Side-chain chemistry at a nanobody interface with a bacterial transporter protein

A helical surface that mixes hydrocarbon side chains with charged and polar ones poses an awkward chemical problem: a binder must cover the nonpolar groups without leaving their neighbours stripped of water and short of partners. The site studied here was of this kind, and belonged to a branched-chain amino acid ABC transporter from Neisseriaceae, of which the sequence may represent a single domain. All structures and outcomes came from computational prediction, so real binding may differ.

The target sequence was: MNPDYQRALQQLDELMVFFRSTGEVSCTVAEQEDIILIKLNSLKHTLKPEDTRAIHNIDRYYRRHIRHDHD

The starting binder, a nanobody of 122 residues, was: QVQLQESGGGLVQPGGSLRLSCAASGFTFSDYDMSWVRQAPGEGREWVSYITSSGGNTYYARSVKGRFTIARDNVKNTLYLLMDSLKSDDTAVYYCARHNFEDPFDPSKDHWGQGTQVTVSS

The two are predicted to dock like this:
């Protein structure tokens, strides 16, 4: 029904895999990445199709951090 | 207008306990994930604990796990941090924060309280 919403859910899953693969280091960077995983999981469970601004921001964050060029 | 007001800080001896509160107004408290974040003098911000909007999931930084408990009361619109076995390293200003779903990755878009000072000293 809403392809942007379906894409956002997939992008959140991919982001969680990415940040989980960086390990569990208790330095400042690792602690920030831990809270990022918490926020990503919470967002996946609360995101609604009408949250168009959040969907856009997820896509922008995904492109900046995971996918730079694709095609 | 979103307002967050922390209270309950103070001076306490090592090994002591404190309970921090954060009174929330101007928004539907039960719709938002919340955190405690602390900042010691001359240090960057350090997240302490996170609780989901329903209170169903709680998370802690490794440095406080087993000593601190985050809780919320969605009827009273209040967030709590129960601190036990306090150490000098816990001395900081403690802030409550409301997380933002419109821009979930930019902490400058979260709402922050004014902070409450916790000092652990003999």
């Amino acid at each position: 029904m809403n392809p942007d919403y379906q894409r956002a859910l997939q992008q959140l899953d991919e982001l969680m895999v990415f940040f989980r693969s960086t390990g569990e280091v208790s330095c400042t960077v690792a602690e920030q990445e831990d809270i990022i995983l918490i926020k990503l999981n919470s967002l996946k469970h609360t995101l609604k199709p009408e949250d168009t601004r959040a969907i856009h921001n997820i896509d922008r964050y995904y492109r900046r951090h995971i996918r730079h060029d694709h095609d | 207008q979103v307002q967050l007001q922390e209270s309950g800080g103070g001076l306490v001896q090592p090994g002591g306990s404190l309970r921090l509160s954060c009174a929330a107004s101007g928004f539907t408290f039960s719709d938002y994930d919340m955190s405690w974040v602390r900042q010691a003098p001359g240090e960057g911000r350090e997240w302490v604990s996170y609780i989901t909007s329903s209170g169903g999931n709680t998370y802690y930084a490794r440095s406080v796990k087993g000593r601190f408990t985050i809780a919320r009361d969605n009827v009273k619109n209040t967030l709590y941090l129960l601190m036990d076995s306090l150490k000098s390293d816990d001395t900081a200003v403690y802030y409550c924060a409301r997380h933002n779903f419109e821009d979930p990755f930019d902490p400058s878009k979260d709402h922050w309280g004014q902070g409450t000072q916790v000092t652990v000293s003999s």

Residues were numbered sequentially along each chain, without an antibody numbering scheme. In the starting model, binder D33, in the first binding loop (CDR1), formed a hydrogen bond with target S42. Framework W47 and the CDR2 residues Y50 and Y59 together covered target E31, I35, I38 and K39, while CDR3 reached across target K39, L40 and L43 to the stretch from R53 to Y61.

Round 1 combined S54Y in CDR2 with D103Y in CDR3, and predicted affinity increased. Position 54 had no consistent contact before or after. D103 had rested against target N57 and formed a salt bridge with R60, whereas Y103 lay against R53 and N57. Target K39 lost its backbone hydrogen bond with binder P104 and its salt bridge with binder D110. An aromatic ring can pair well with arginine, which may have outweighed these losses, but neither substitution was isolated. Both entered the running best.

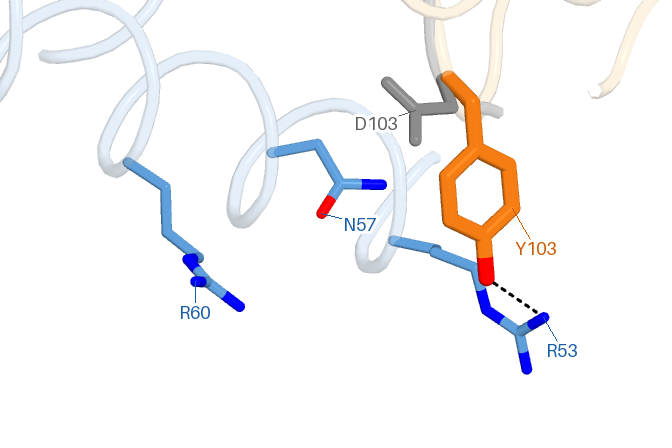
D103Y is shown with target R53, N57 and R60, with the old side chain in gray, the new one in orange and target residues in blue. Throughout, dashed lines are the polar contacts of just the one model drawn; the text goes by what most predictions agree on, which may be fewer bonds.

In round 2, a variant carrying D33S and the CDR3 substitution F105M was predicted to bind worse and was set aside. D33 had hydrogen-bonded to target S42, and F105 had lain against target L40 and Y61. The variant could not be placed reliably, so its contacts were unknown. Removing either the carboxylate or the rigid aromatic ring could have been responsible.

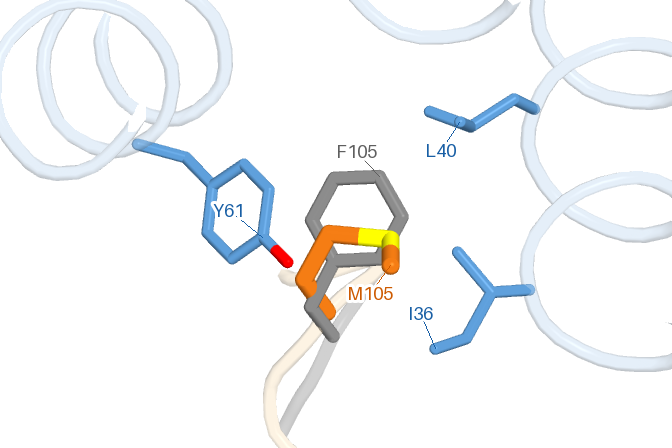
F105M is shown with target I36, L40 and Y61.

Round 3 paired M34L in CDR1 with Y103E and left predicted affinity about the same, so neither was kept. Neither residue at position 34 engaged the target consistently. E103 only grazed target R53 and N57, where tyrosine had fitted closely, but binder D110 regained its salt bridge with target K39. The gain and loss may have offset each other.

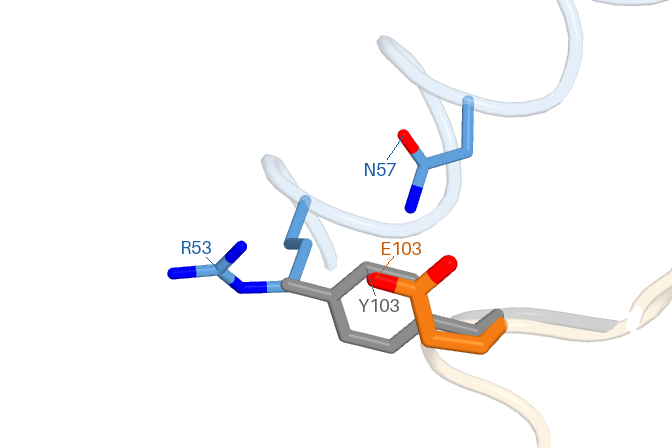
Y103E is shown beside target R53 and N57.

Y103H, tried alone in round 4, made no appreciable difference to predicted binding. Histidine exchanged the tyrosine's packing against target R53 and N57 for a hydrogen bond to N57, suggesting that this polar patch could be served in more than one way. The running best retained Y103.

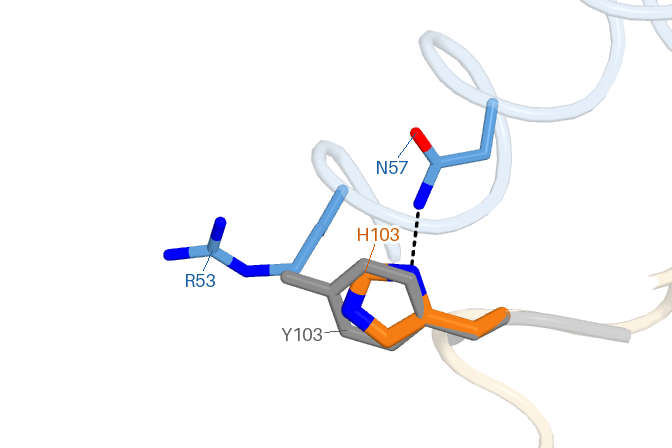
Y103H is shown beside target R53 and N57.

With D33L and the CDR3 substitution H99Y in round 5, predicted affinity decreased, and the pair was dropped. Y99 rested against target K39 as histidine had. L33, however, merely brushed target I38 and S42, and its hydrocarbon side chain could not replace the hydrogen bond to S42. That loss seemed the likelier cause, although a cost from Y99 could not be excluded.

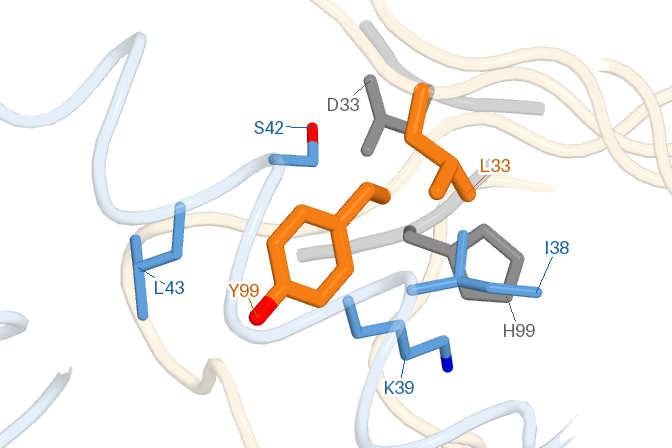
H99Y and D33L are shown with target I38, K39, S42 and L43.

Round 6 introduced D33Y with P104L in CDR3, and the design was predicted to bind far worse. Previously D33 had bonded to target S42 and P104 had sat against target L43; afterwards no dependable arrangement of the complex emerged. Proline restricts the backbone, so its removal may have loosened the loop just as a bulky ring replaced a small polar group in CDR1. Neither substitution was retained.

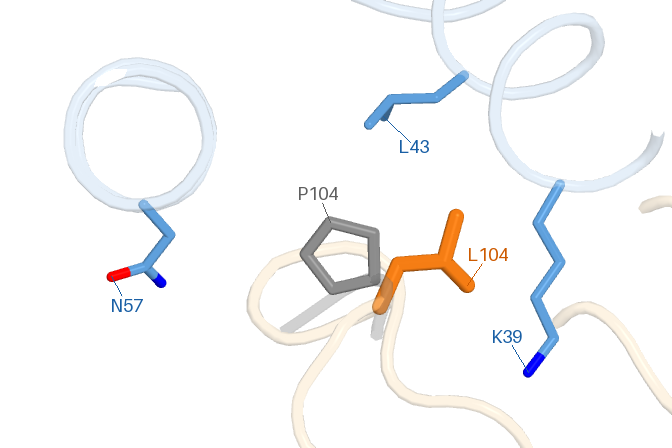
P104L is shown with target K39, L43 and N57.

D33E and Y59S followed in round 7, where predicted affinity decreased sharply and the running best stood. The original residues had met target S42 and I38, respectively, but the variant's position was too uncertain to assign contacts. Glutamate preserved the charge, yet its extra methylene may have misplaced the carboxylate. Equally, serine may have been too small to cover I38.

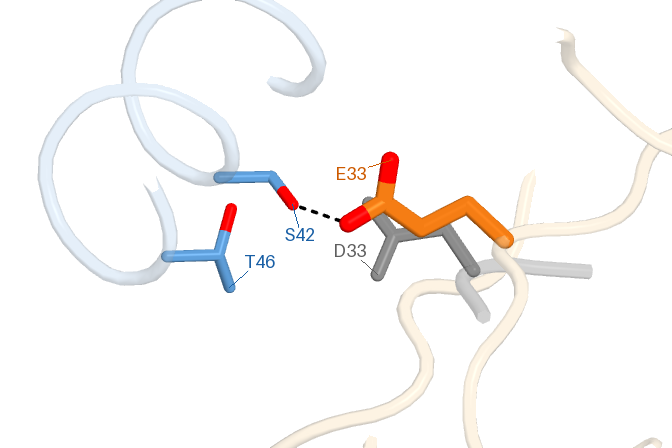
D33E is shown near target S42 and T46.

The round 8 design, carrying D33Y and F101H in CDR3, was predicted to bind worse and was discarded. Y33 leaned against target S42 without the aspartate's hydrogen bond. F101 lay against target D51 in this comparison, and H101 kept that contact while adding a hydrogen bond to it. The new bond apparently did not compensate for the change at position 33 or for the reduced hydrophobicity at 101.

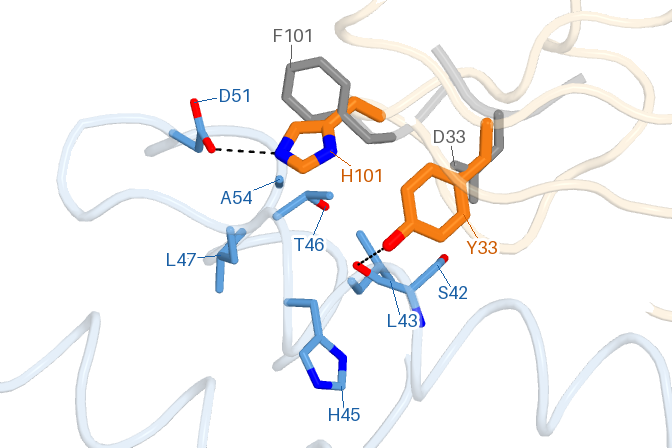
F101H and D33Y are shown among target residues including S42, L43 and D51.

In round 9, Y50N in CDR2 and E102D in CDR3 left predicted affinity essentially unchanged and were not adopted. Y50 had covered target I35, I38 and K39, whereas N50 only skimmed the two isoleucines. D102 preserved the glutamate's contact with target R53 and its backbone hydrogen bond to N57. The contacts did not explain why losing the ring carried no net cost.

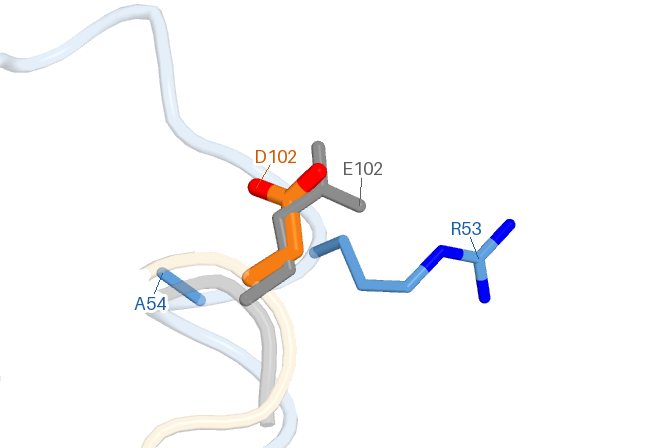
E102D is shown with target R53 and A54.

Round 10 made the single substitution E102S, and the design was predicted to bind better, becoming the running best. Like glutamate, serine lay against target R53 and made a backbone hydrogen bond to N57, so the contacts offered no direct explanation. One possibility was that a small, neutral side chain held the same position at a lower cost in dehydration and lost flexibility.

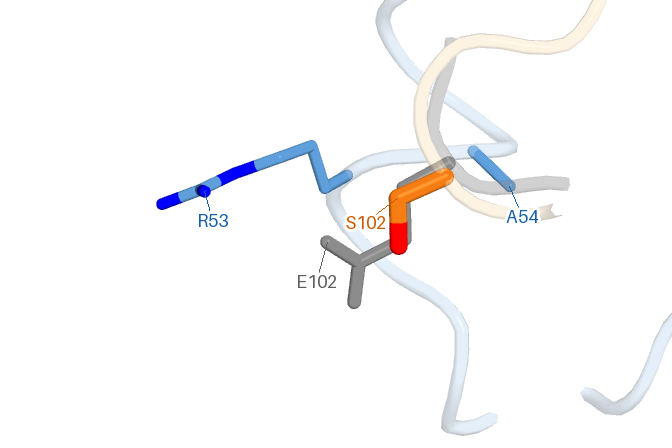
E102S is shown with target R53 and A54.

When D33M was tried alone in round 11, predicted affinity decreased. Methionine settled against target K39 and gave up the hydrogen bond to S42, while binder F101 gained a contact with target A54. Here the decline could be assigned to position 33, where added packing seemed a poor exchange for a well-placed polar group. D33 stayed.

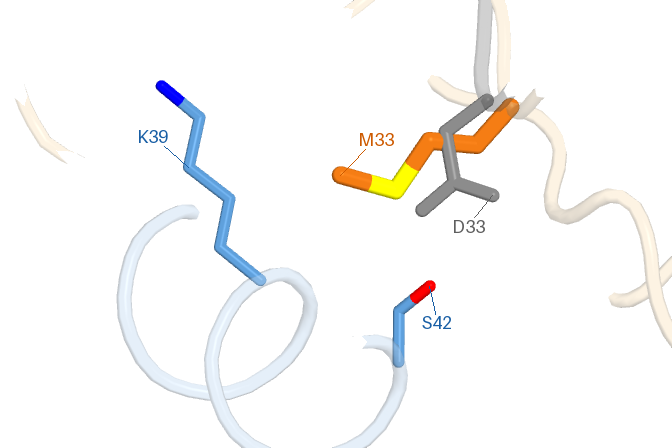
D33M is shown with target K39 and S42.

Round 12 joined Y54N to S102E, giving a design that was predicted to bind worse and was not carried forward. By this stage Y54 lay against target S42 and H45 and hydrogen-bonded to H45, whereas N54 found no regular partner. E102 kept the serine's contacts and added a salt bridge with target R53. The result agreed with the preference for serine in round 10, even with that bridge present, although losing the tyrosine may also have contributed.

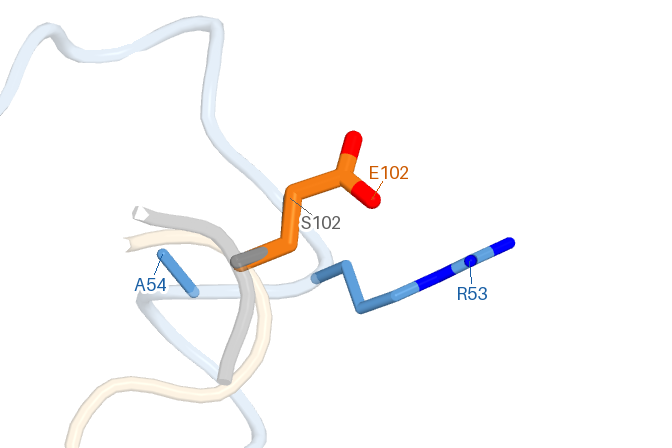
S102E is shown with target R53 and A54.

Round 13 tested H99Q, and predicted affinity held roughly level. Glutamine made only glancing contact with target K39, against which histidine had packed, so close contact from this position seemed to matter little. The running best kept H99.

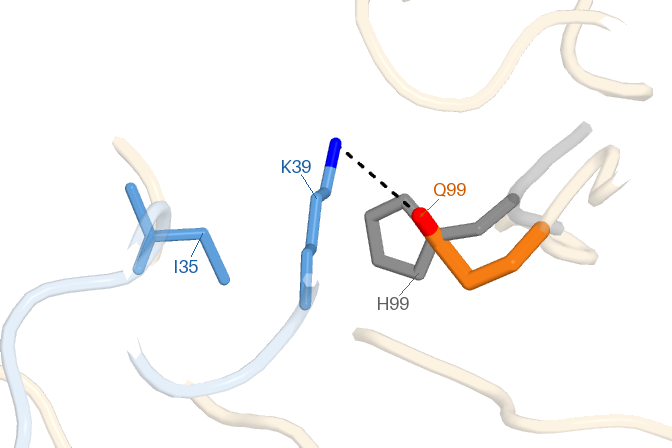
H99Q is shown near target I35 and K39.

In round 14, N57D in the binder's CDR2 accompanied F101L, and predicted affinity increased. Binder position 57, previously without a stable contact, now lightly touched target N41. F101 had rested on target L43, while L101 met both L43 and K39. Branched leucine may have fitted better between the target's leucine and the hydrocarbon stem of its lysine, though the two substitutions were not separated. Both passed into the running best.

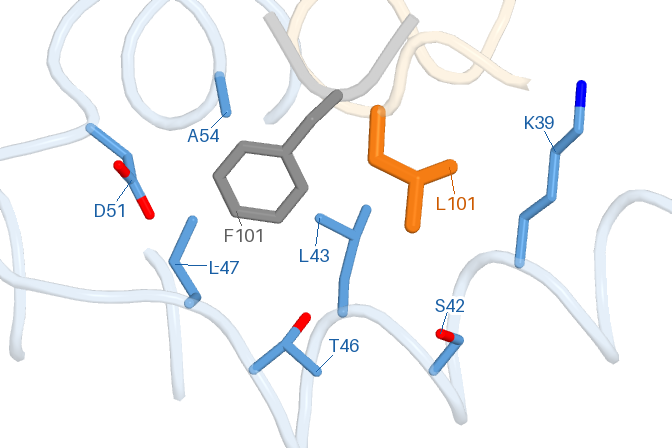
F101L is shown among target residues including K39, S42 and L43.

T52L in CDR2 and Y103D made up round 15; the variant was predicted to bind worse and was rejected. T52 had just reached target S42, and L52 added only faint contacts with I38 and N41. Y103 had both packed against and hydrogen-bonded to target R53, whereas D103 lay against target N57. Binder F105 also lost contact with target I58. Poorer seating of CDR3 was a plausible cause, but negative charge alone was an unconvincing one, since glutamate at 103 had been tolerated in round 3.

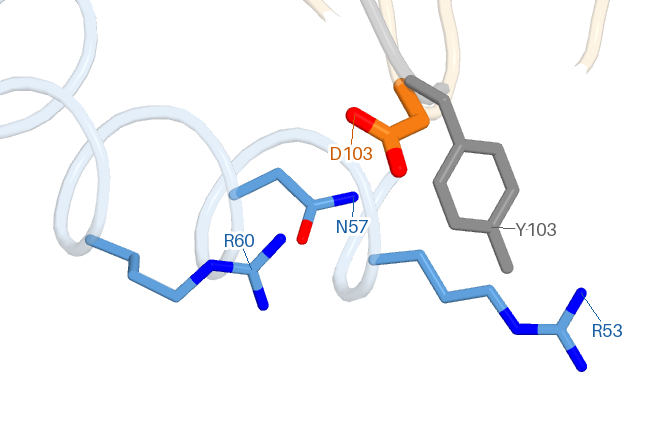
Y103D is shown with target R53, N57 and R60.

Round 16 placed N100D and K109Y in CDR3, and the design was predicted to bind better. Neither original residue had engaged the target steadily. D100 now made a backbone hydrogen bond to target K39, and Y109 brushed target I35. Elsewhere, binder Y103 gained a backbone hydrogen bond to K39, P104 reached target L40 and F105 reached target L15, while K39 lost its contact with H99 and its backbone bond with P104. These scattered changes suggested that the loop had resettled around the lysine, perhaps helped by its more negative charge. The pair was adopted, with the individual contributions unresolved.

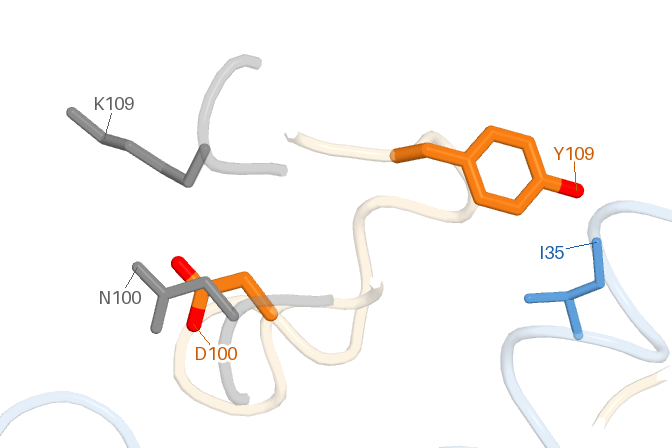
N100D and K109Y are shown with target I35.

Round 17 introduced D33R alone, and predicted affinity decreased greatly. Where aspartate had hydrogen-bonded to target S42, arginine yielded no trustworthy placement of the binder. A long, positive side chain may have been both crowded there and repelled by target K39. The running best was unchanged.

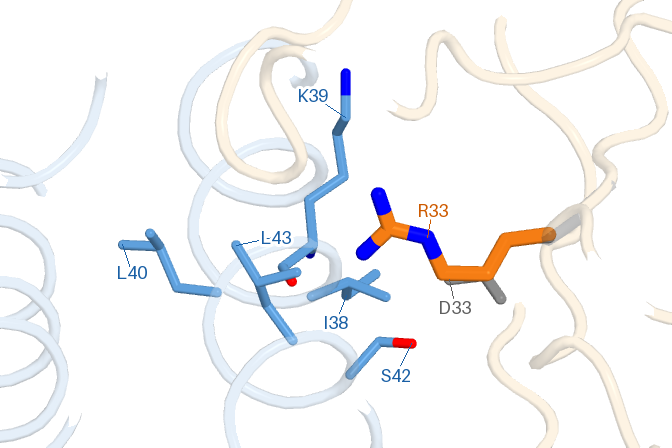
D33R is shown with target I38, K39, L40, S42 and L43, with the variant laid onto the earlier design's pose.

The best design overall was therefore that of round 16, carrying S54Y, N57D, N100D, F101L, E102S, D103Y and K109Y. It was predicted to bind far better than the starting nanobody, although confidence in its modelled interface was only moderate.

Its sequence was: QVQLQESGGGLVQPGGSLRLSCAASGFTFSDYDMSWVRQAPGEGREWVSYITSYGGDTYYARSVKGRFTIARDNVKNTLYLLMDSLKSDDTAVYYCARHDLSYPFDPSYDHWGQGTQVTVSS

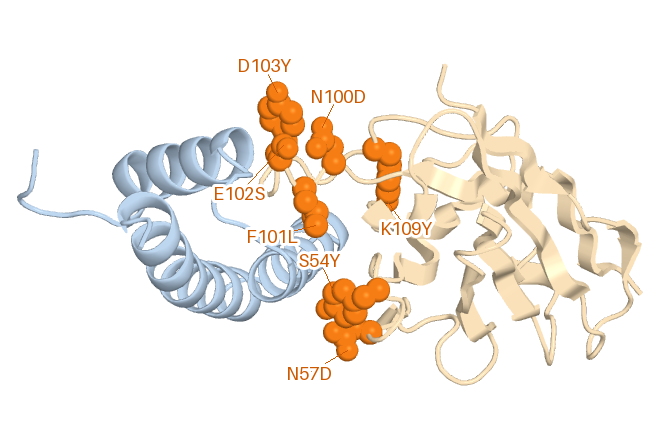
The whole final complex is shown with the target in pale blue, the binder in pale orange and the side chains that differ from the start as orange spheres.

Taken together, the predictions favored a binder that covered the target's nonpolar groups while giving its polar ones partners. In CDR3, hydrophobic L101 and P104 met target L43, P104 also met L40, F105 lay among target L15, F19, L40, I58 and Y61, and P107 covered target Q32, I35 and I36. Binder D100, Y103 and D106 held target K39 through backbone hydrogen bonds. Aromatic residues extended the interface, with W47 on target E31 and I35, Y50 and Y59 on I38, and Y54 on H45 and T46, although Y50 appeared replaceable in one paired trial. Binder E46 remained near the like-charged target E31, an untested source of possible repulsion.

The clearest predicted preferences, each supported by single substitutions, were for aspartate at position 33, facing target S42, and for serine over glutamate at 102. Tyrosine or histidine suited position 103, and position 99 tolerated glutamine. The predictions argued against replacing D33, since every variant that did so fared worse, and against assuming that an extra salt bridge would help. With less certainty, because the substitutions came in pairs, they also disfavored aspartate at 103 and the removal of Y54, Y59, P104 or F105.